The target is the S-adenosylmethionine decarboxylase proenzyme from Bacillaceae, the precursor of an enzyme of polyamine synthesis. The binder is a nanobody.

Target sequence: MDTLGHHIVSDLWGCNVRKLINKTYLENELVSAAEKSGATVCGVFFHEFSPQGISGVVILAESHLSVHSFPEHGYASIDIYTCGRHVQPELAIQYLYSSLEAKYNNCRELVRGIKPENV

Starting nanobody: QVQLQESGGGLVQAGGSLRLSCAASGSISSFDYLGWYRQAPGKQRELVAVIPDGRTIYADSVKGRFTISRDNAKNTVYLQMDSLRPEDTAVYYCNAANMEDLDYDYWGQGTQVTVSS

Here is the predicted structure of the unmutated complex.
């Protein structure tokens, strides 16, 4: 099936809290995860909230990879959207699951850009 | 290396208070990540409260009821637990680490807290 986008949303539970509160670590790991998936990194933006939590986005030539950390829950939400031919977004999730030391991963896949029949 | 020993656990009625202490065999001033986790029977160990680099992070379930503090002169970290509920029943563990040393952290043996209705 030809589609314009492949979107994986992932809930990582039981993560290492020290990693979830470390902005530099999260930046490096998301960039590495994107590269492991075969994507090309174009830029990053990460913001640290008070009293806790980090949101970040990695802009890819193929779309994006994002994170929201909830250290008070040991939780990170991961979102990767790719215009995938050469990109394997599941490799990015697998990398982050391991690097954040998650205990549980709930993944859902969304197929985007399915052309309507009369268009 | 560093040894951590918890104390102050016990049996308490709902609505009551306890103060947990964690004494370190070395200086706690060398750690920038100090805190408390807990584990109820059949559940995963979960965050209760931590002091990373002078900030304070509390689990939502204890926010407003529990207070974490450190006393570097006494090499001790404390958890003041007020308005205790039966769901706070767990083994409470002290944890110490440095945020930049992701390979090593230290844990105490745990102290039981039991909250009766």
């Amino acid at each position: 099936m030809d589609t314009l986008g492949h979107h994986i949303v992932s809930d990582l539970w039981g993560c290492n809290v020290r990693k979830l509160i470390n902005k530099t670590y999260l930046e490096n790991e998301l960039v590495s995860a994107a590269e492991k998936s075969g994507a090309t990194v174009c830029g990053v933006f990460f913001h640290e909230f008070s009293p806790q939590g980090i949101s970040g986005v990695v802009i890819l030539a193929e779309s994006h990879l994002s994170v929201h950390s909830f250290p008070e829950h040991g939780y990170a939400s991961i979102d990767i959207y790719t215009c995938g031919r050469h990109v394997q977004p599941e490799l990015a999730i697998q990398y982050l699951y391991s690097s954040l030391e998650a205990k549980y991963n709930n993944c859902r896949e969304l197929v985007r850009g399915i052309k309507p029949e009369n268009v | 290396q560093v040894q951590l020993q918890e104390s102050g656990g016990g049996l308490v009625q709902a609505g009551g208070s306890l103060r947990l202490s964690c004494a370190a065999s070395g200086s706690i001033s060398s750690f920038d990540y100090l805190g408390w986790y807990r584990q109820a029977p059949g559940k995963q160990r979960e965050l209760v409260a931590v002091i990373p680099d002078g900030r304070t992070i509390y689990a939502d379930s204890v926010k407003g009821r529990f207070t974490i503090s450190r006393d570097n002169a006494k090499n001790t970290v404390y958890l003041q637990m007020d308005s205790l509920r039966p769901e706070d029943t767990a083994v409470y563990y002290c944890n110490a680490a440095n945020m930049e040393d992701l390979d090593y952290d230290y844990w105490g043996q745990g102290t039981q807290v039991t909250v009766s209705s």

The site on the target takes in helical residues V17, R18, K19, I21 and Y25, strand residues E48 and K103, and loop residues N22, P51, Q52, P71, E72 and H73. Every structure and binding effect here is computed, and none is measured.

Each step mutates the template, meaning the best nanobody so far. Residues are numbered sequentially along each chain, without an antibody numbering scheme.

## Step 1: Y33R and A97G

When Y33R and A97G are introduced into the template, predicted binding is greatly weakened. In the template, Y33 of CDR1 lies against target V17, R18 and I21, and A97 of CDR3 against target R18. The variant cannot be placed reliably. A positive charge beside target R18 and the loss of alanine's methyl group could each do harm, so the blame cannot be assigned.

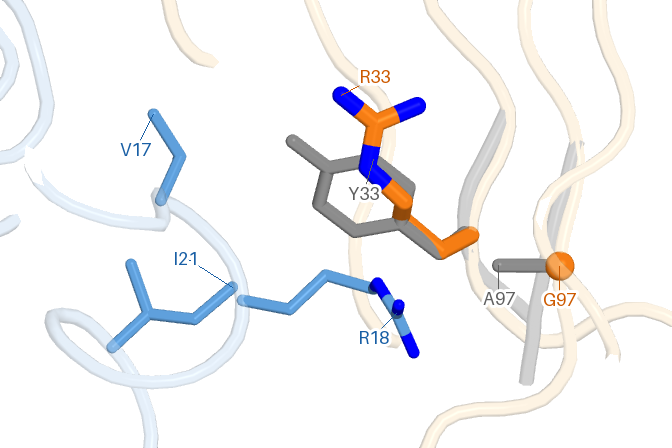
Y33R and A97G, overlaid on the template's pose near target V17, R18 and I21, with old side chains gray, new ones orange and target residues blue. Only one of the repeated predictions is pictured each time, with dashes for its possible hydrogen bonds; some don't hold up in repeat predictions, and the text doesn't count them.

## Step 2: Y33F and M99P

The Y33F/M99P variant is predicted to engage the target less strongly than the template does. F33 keeps the tyrosine's contacts with target V17, R18 and I21. In CDR3, M99 rests on target I21, whereas P99 only grazes target N22. Framework L47 also shifts from target E72 to V17. Lost packing or a stiffer loop at 99 is a plausible cause, although the missing hydroxyl at 33 may contribute.

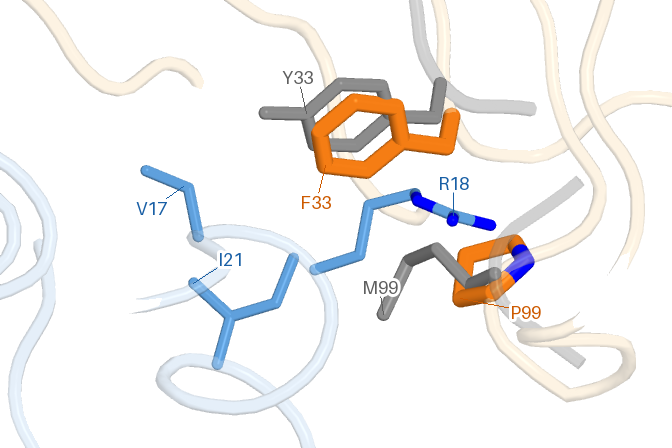
Y33F and M99P with target V17, R18 and I21.

## Step 3: L102F and D105A

For L102F with D105A, predicted binding is much lower. Both sit in CDR3, where L102 nestles against target R18, K19 and Y25, and D105 forms a salt bridge with target R18. No dependable pose emerges for the variant. The rigid ring may fit worse than leucine, and alanine cannot pair with a charge, but the two effects are not separated.

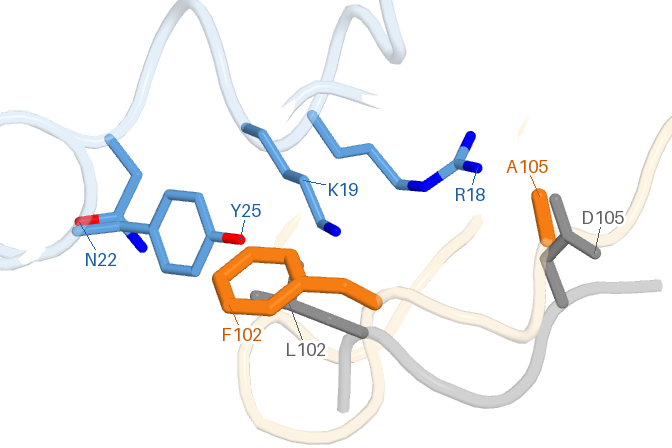
L102F and D105A with target R18, K19, N22 and Y25.

## Step 4: I57N

Predicted engagement of the target by the I57N variant wanes sharply. I57, in CDR2, packs against target Q52, P71 and E72, while the model with asparagine leaves the binding position uncertain. Two of those neighbours are polar, but their side chains also have carbon stems. Together with the proline ring, these probably make a surface better suited to a hydrophobic partner than to an amide.

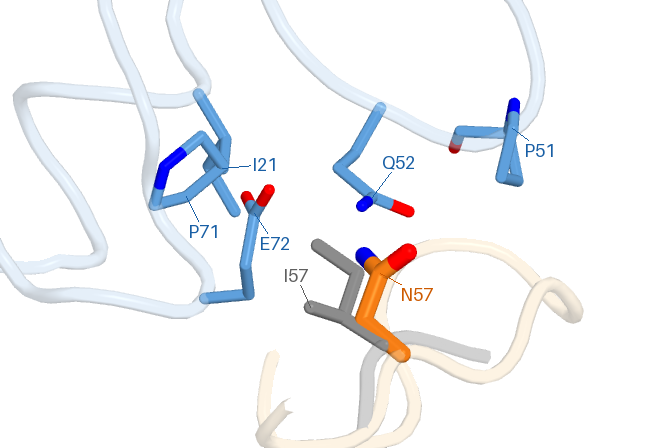
I57N, overlaid on the template's pose beside target I21, P51, Q52, P71 and E72.

## Step 5: P52V

Prediction places P52V above the template. This CDR2 position touches target I21 with either proline or valine. Elsewhere, binder M99 gains contact with target R18, and binder L47 trades target E72 for V17. Valine's branched side chain and freer backbone may let the nanobody settle better against the helix. The L47 shift also appears in step 2, so it is no sign of improvement by itself. P52V joins the template.

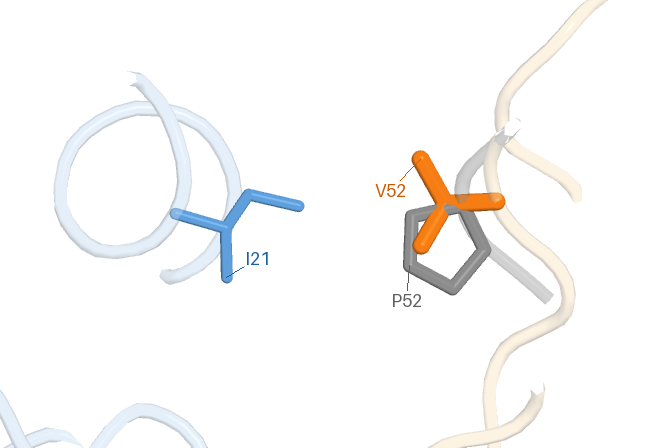
P52V beside target I21.

## Step 6: Y58F and Y104F

When Y58F and Y104F enter the template, predicted binding improves. Each removes a hydroxyl and keeps an aromatic ring. Position 58, in CDR2, only brushes target E72 before and after. In CDR3, Y104 makes a backbone hydrogen bond to target R18, while F104 makes only slight contact with it. These contacts do not explain the gain, and neither mutation can take sole credit. Both are carried forward.

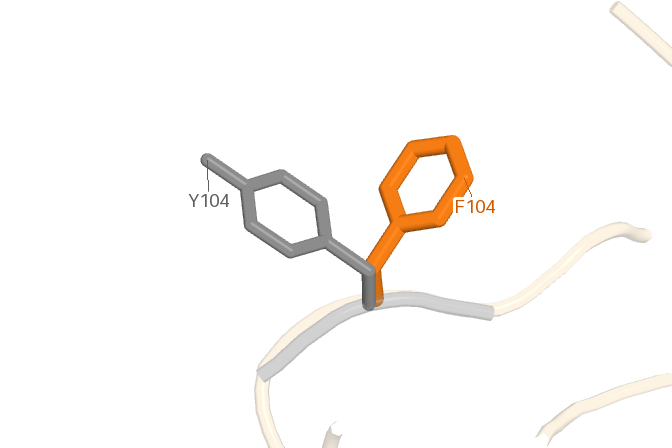
Y104F, with no target residue near enough to be drawn.

## Step 7: I57Y

The I57Y variant is expected to engage the target far less strongly than the template does. Here I57 lies against target Q52 and E72, and with tyrosine the complex can no longer be modelled with confidence. The ring may be too bulky for the space. Since the smaller, polar asparagine also fares badly, this spot seems to need both the shape and the nonpolar character of isoleucine.

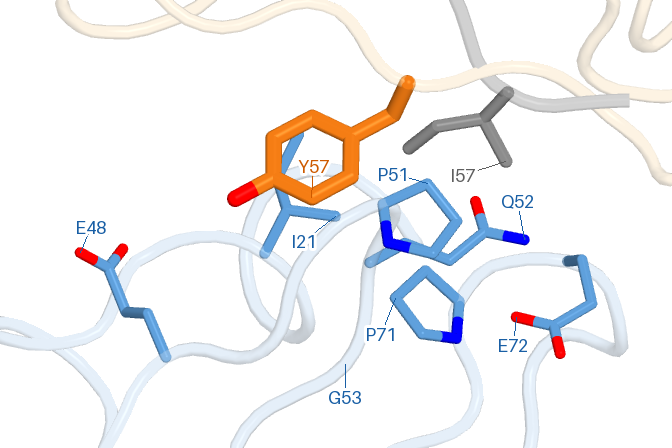
I57Y among target I21, E48, P51, Q52, G53, P71 and E72.

## Step 8: S30R

For S30R, predicted binding is about steady. Neither serine nor arginine at this CDR1 position holds a lasting contact with the target. A long, charged side chain is probably tolerated because it stays clear of the interface, which would also explain why it adds nothing. The template keeps S30.

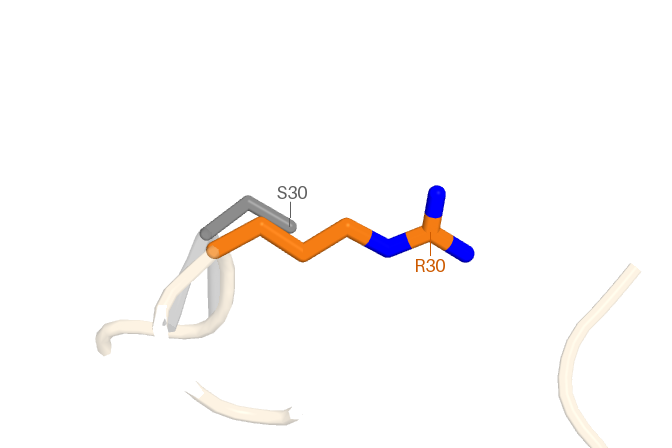
S30R, with no target residue within drawing range.

## Step 9: A97Y

Modelled engagement by the A97Y variant falls steeply. The small methyl group of A97 sits against target R18, and the tyrosine variant finds no trustworthy pose. A large ring probably crowds the space that the target arginine occupies. Step 1 cannot tell us whether going smaller is also harmful, because glycine comes with a second mutation there.

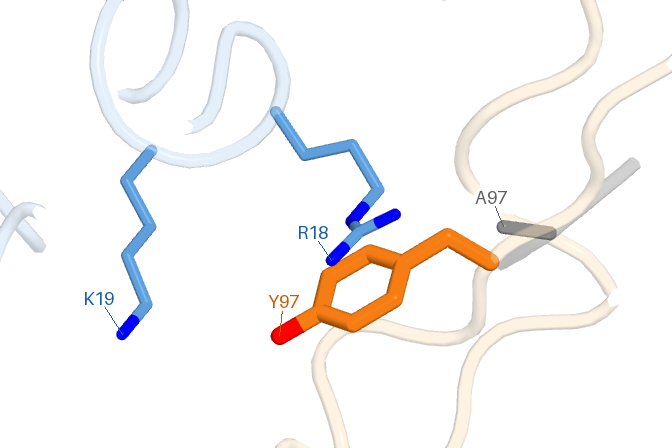
A97Y beside target R18 and K19.

## Step 10: R55M

The computed ranking puts R55M below the template. R55, in CDR2, only skims target I21, E48, P51 and Q52 in this template, although it forms a salt bridge with target E48 in the starting design. M55 retains just a light touch on target P51. Methionine is long and flexible but uncharged, so the loss suggests that attraction to the glutamate matters even when the modelled contact is loose.

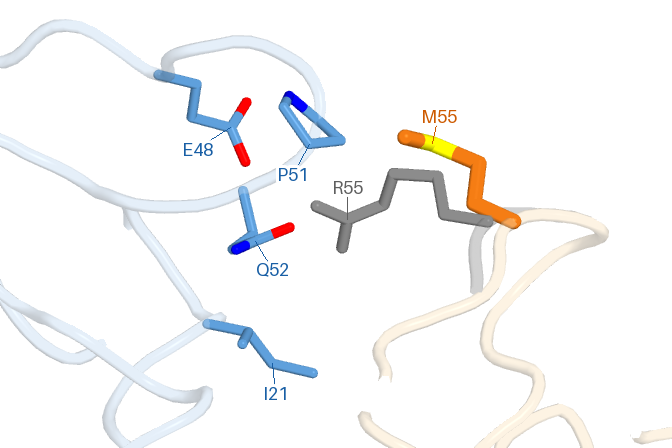
R55M with target I21, E48, P51 and Q52.

## Step 11: V52P

When V52P restores the original proline, predicted binding is weakened. Both residues again lie against target I21. Binder L102 picks up a backbone hydrogen bond to target R18, but binder M99 loses the packing on R18 that it gains in step 5. The reversal supports the preference for valine and suggests that it acts partly through the seating of CDR3.

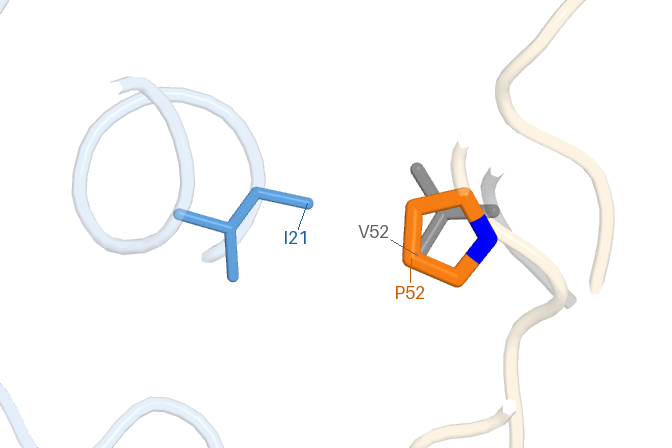
V52P next to target I21.

## Step 12: D101E

The D101E variant is predicted to engage the target about as strongly as the template does. This CDR3 residue hydrogen-bonds to target R18 through its backbone, whether it is aspartate or glutamate. The mutation keeps the charge and lengthens a side chain that does not make the bond, which probably explains the lack of effect. D101 stays.

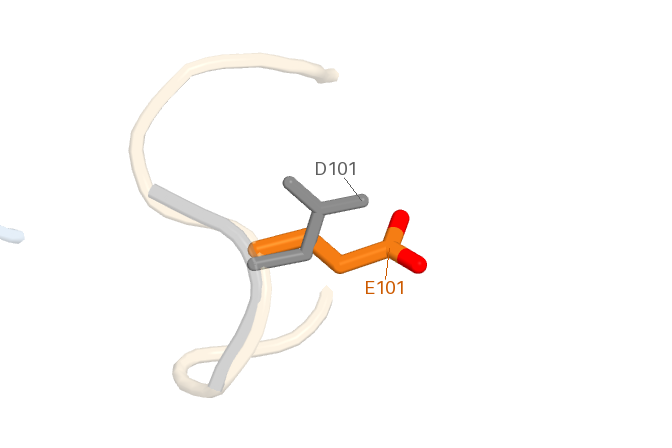
D101E, with no target residue close enough to appear.

## Step 13: F104Q

For F104Q, computed binding is lower. Phenylalanine and glutamine both make only marginal contact with target R18, and binder L102 even gains a backbone hydrogen bond to it. The contacts therefore do not account for the drop. One possibility is that an aromatic ring at 104 supports the shape of CDR3 in a way that a flexible, polar side chain cannot.

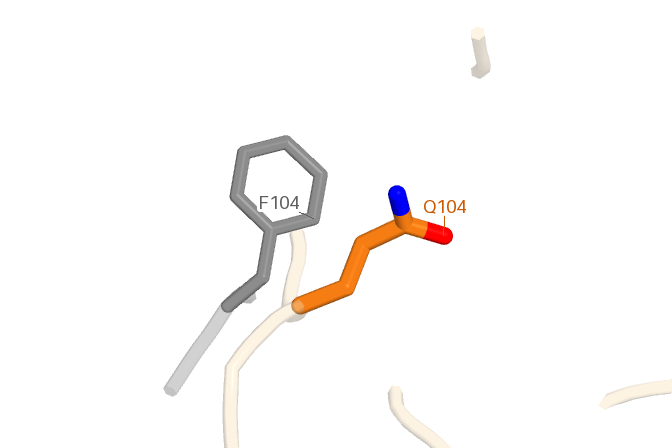
F104Q, shown without target residues because none is near enough.

## Step 14: M99Q

Predicted engagement by the M99Q variant intensifies. M99 packs against target R18 and I21. Q99 gives up I21 but still lies along R18, and now hydrogen-bonds to both its side chain and its backbone. Glutamine has a reach similar to methionine's, with an amide that can donate and accept hydrogen bonds.

These bonds appear to outweigh losses elsewhere: binder Y33 leaves target V17, binder L102 leaves target K19, and binder D105 no longer forms its salt bridge with target R18. M99Q joins the template.

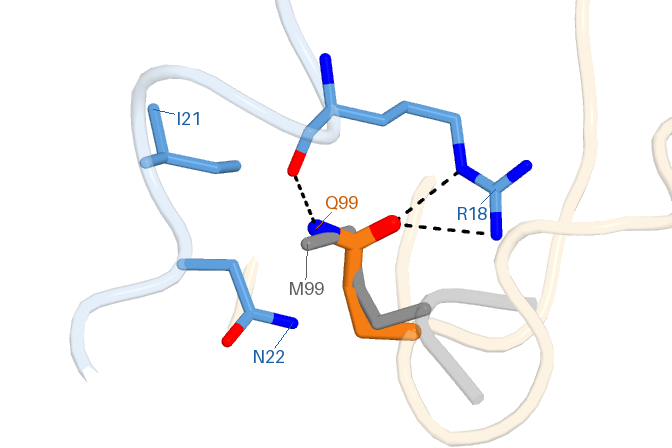
M99Q with target R18, I21 and N22.

## Step 15: I28L and F104P

Prediction places I28L with F104P far below the template. Position 28, in CDR1, has no stable target contact with either side chain. In the current template, F104 makes a backbone hydrogen bond to target R18. P104 loses touch with the target, and the backbone bond from binder D101 to R18 disappears too. Proline probably distorts CDR3, though an effect of I28L on the fold cannot be excluded.

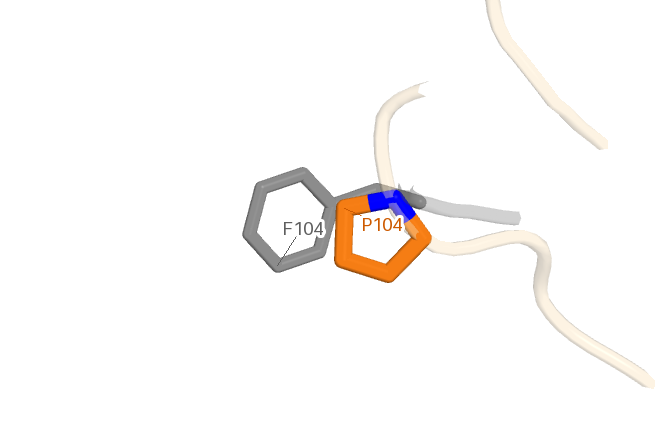
F104P, with no target residue lying close enough to be shown.

## Step 16: R55I and D105E

When R55I and D105E are introduced together, predicted binding weakens. R55 now forms a salt bridge with target E48 and a hydrogen bond to the backbone of target P51, whereas I55 simply rests against P51. The longer E105 makes a salt bridge with target R18, which D105 scarcely reaches. One charge pair is thus traded for another. The net loss fits step 10, where removing R55 alone is unfavorable.

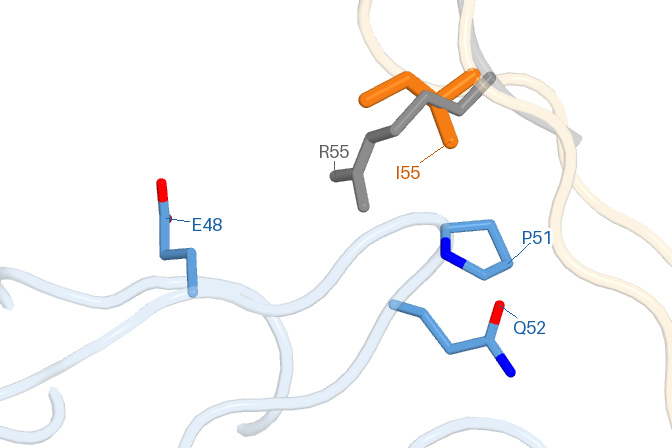
R55I with target E48, P51 and Q52.

## Step 17: L102M and D105L

The L102M/D105L variant is predicted to engage the target much less strongly than the template does. M102 keeps leucine's contacts with target R18 and Y25 and adds K19. L105, like the aspartate, only grazes target R18, and framework D60 stops packing against target H73. These small changes hardly explain so large a drop. Losing the negative charge near R18 may matter, as may methionine's greater flexibility.

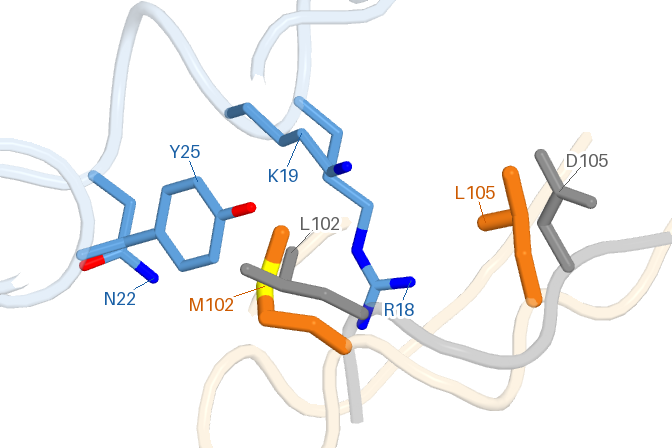
L102M and D105L with target R18, K19, N22 and Y25.

## Step 18: L102D and D105E

For L102D with D105E, predicted binding is far lower. Both new side chains form salt bridges with target R18, but leucine's packing against target R18 and Y25 is gone. Binder Q99 shifts its packing from target R18 to I21, and binder D101 and F104 lose their backbone hydrogen bonds to R18. The two acids seem to rearrange the loop's hold on the arginine, at a cost the salt bridges do not repay.

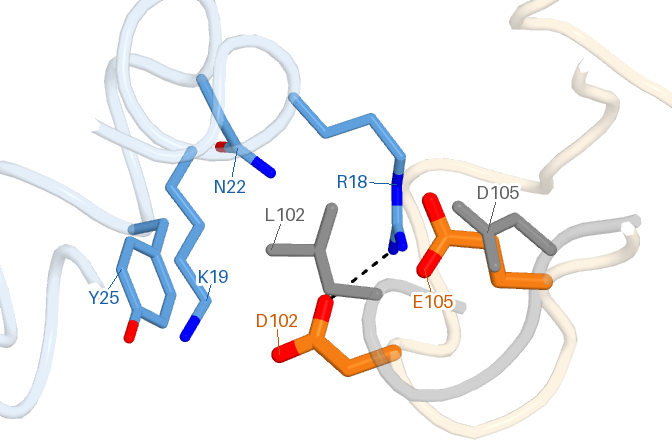
L102D and D105E with target R18, K19, N22 and Y25.

## The resulting design and what the target favors

The best design is the template from step 14, carrying P52V, Y58F, M99Q and Y104F. Its predicted binding is far better than that of the starting nanobody, and its interface is modelled with confidence.

Final nanobody: QVQLQESGGGLVQAGGSLRLSCAASGSISSFDYLGWYRQAPGKQRELVAVIVDGRTIFADSVKGRFTISRDNAKNTVYLQMDSLRPEDTAVYYCNAANQEDLDFDYWGQGTQVTVSS

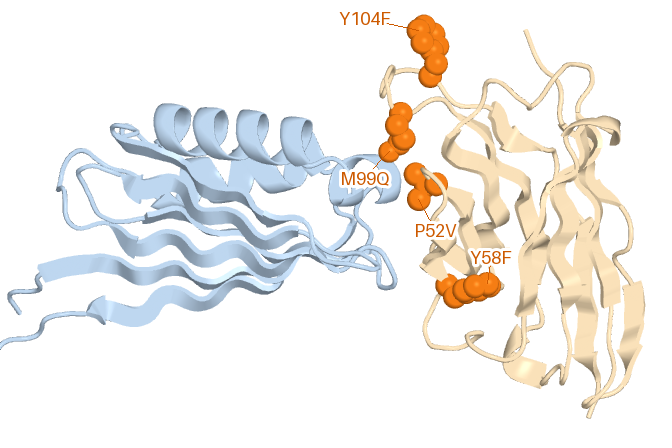
The whole final complex, with the target pale blue, the nanobody pale orange and the side chains that differ from the start as orange spheres.

The predictions favor a binder built around target R18. Binder Y33, A97, Q99 and L102 pack against it, Q99 adds hydrogen bonds, and the backbones of N98, D101 and F104 supply more. That points to a small residue at 97, an amide at 99 and an aromatic ring at 104. Leucine at 102, which also meets target Y25, and aspartate at 105 are the safer choices, although they are only ever changed in pairs of mutations.

In CDR2, the predictions favor valine at 52 against target I21, isoleucine at 57 against target Q52, P71 and E72, and arginine at 55 opposite target E48. Framework Q44, L47 and D60 meet target K103, V17 and H73 respectively, but their preferences are untested. Binder positions 30 and 101 tolerate the one change tried at each.

The computed results argue against tyrosine at 57 or 97, asparagine at 57, proline at 52 and an uncharged residue at 55. Variants with proline at 99 or 104 also fare worse, as do both that add salt bridges to target R18, though all carry two mutations. A new charge pair is worth weighing against the packing and hydrogen bonds lost along with it.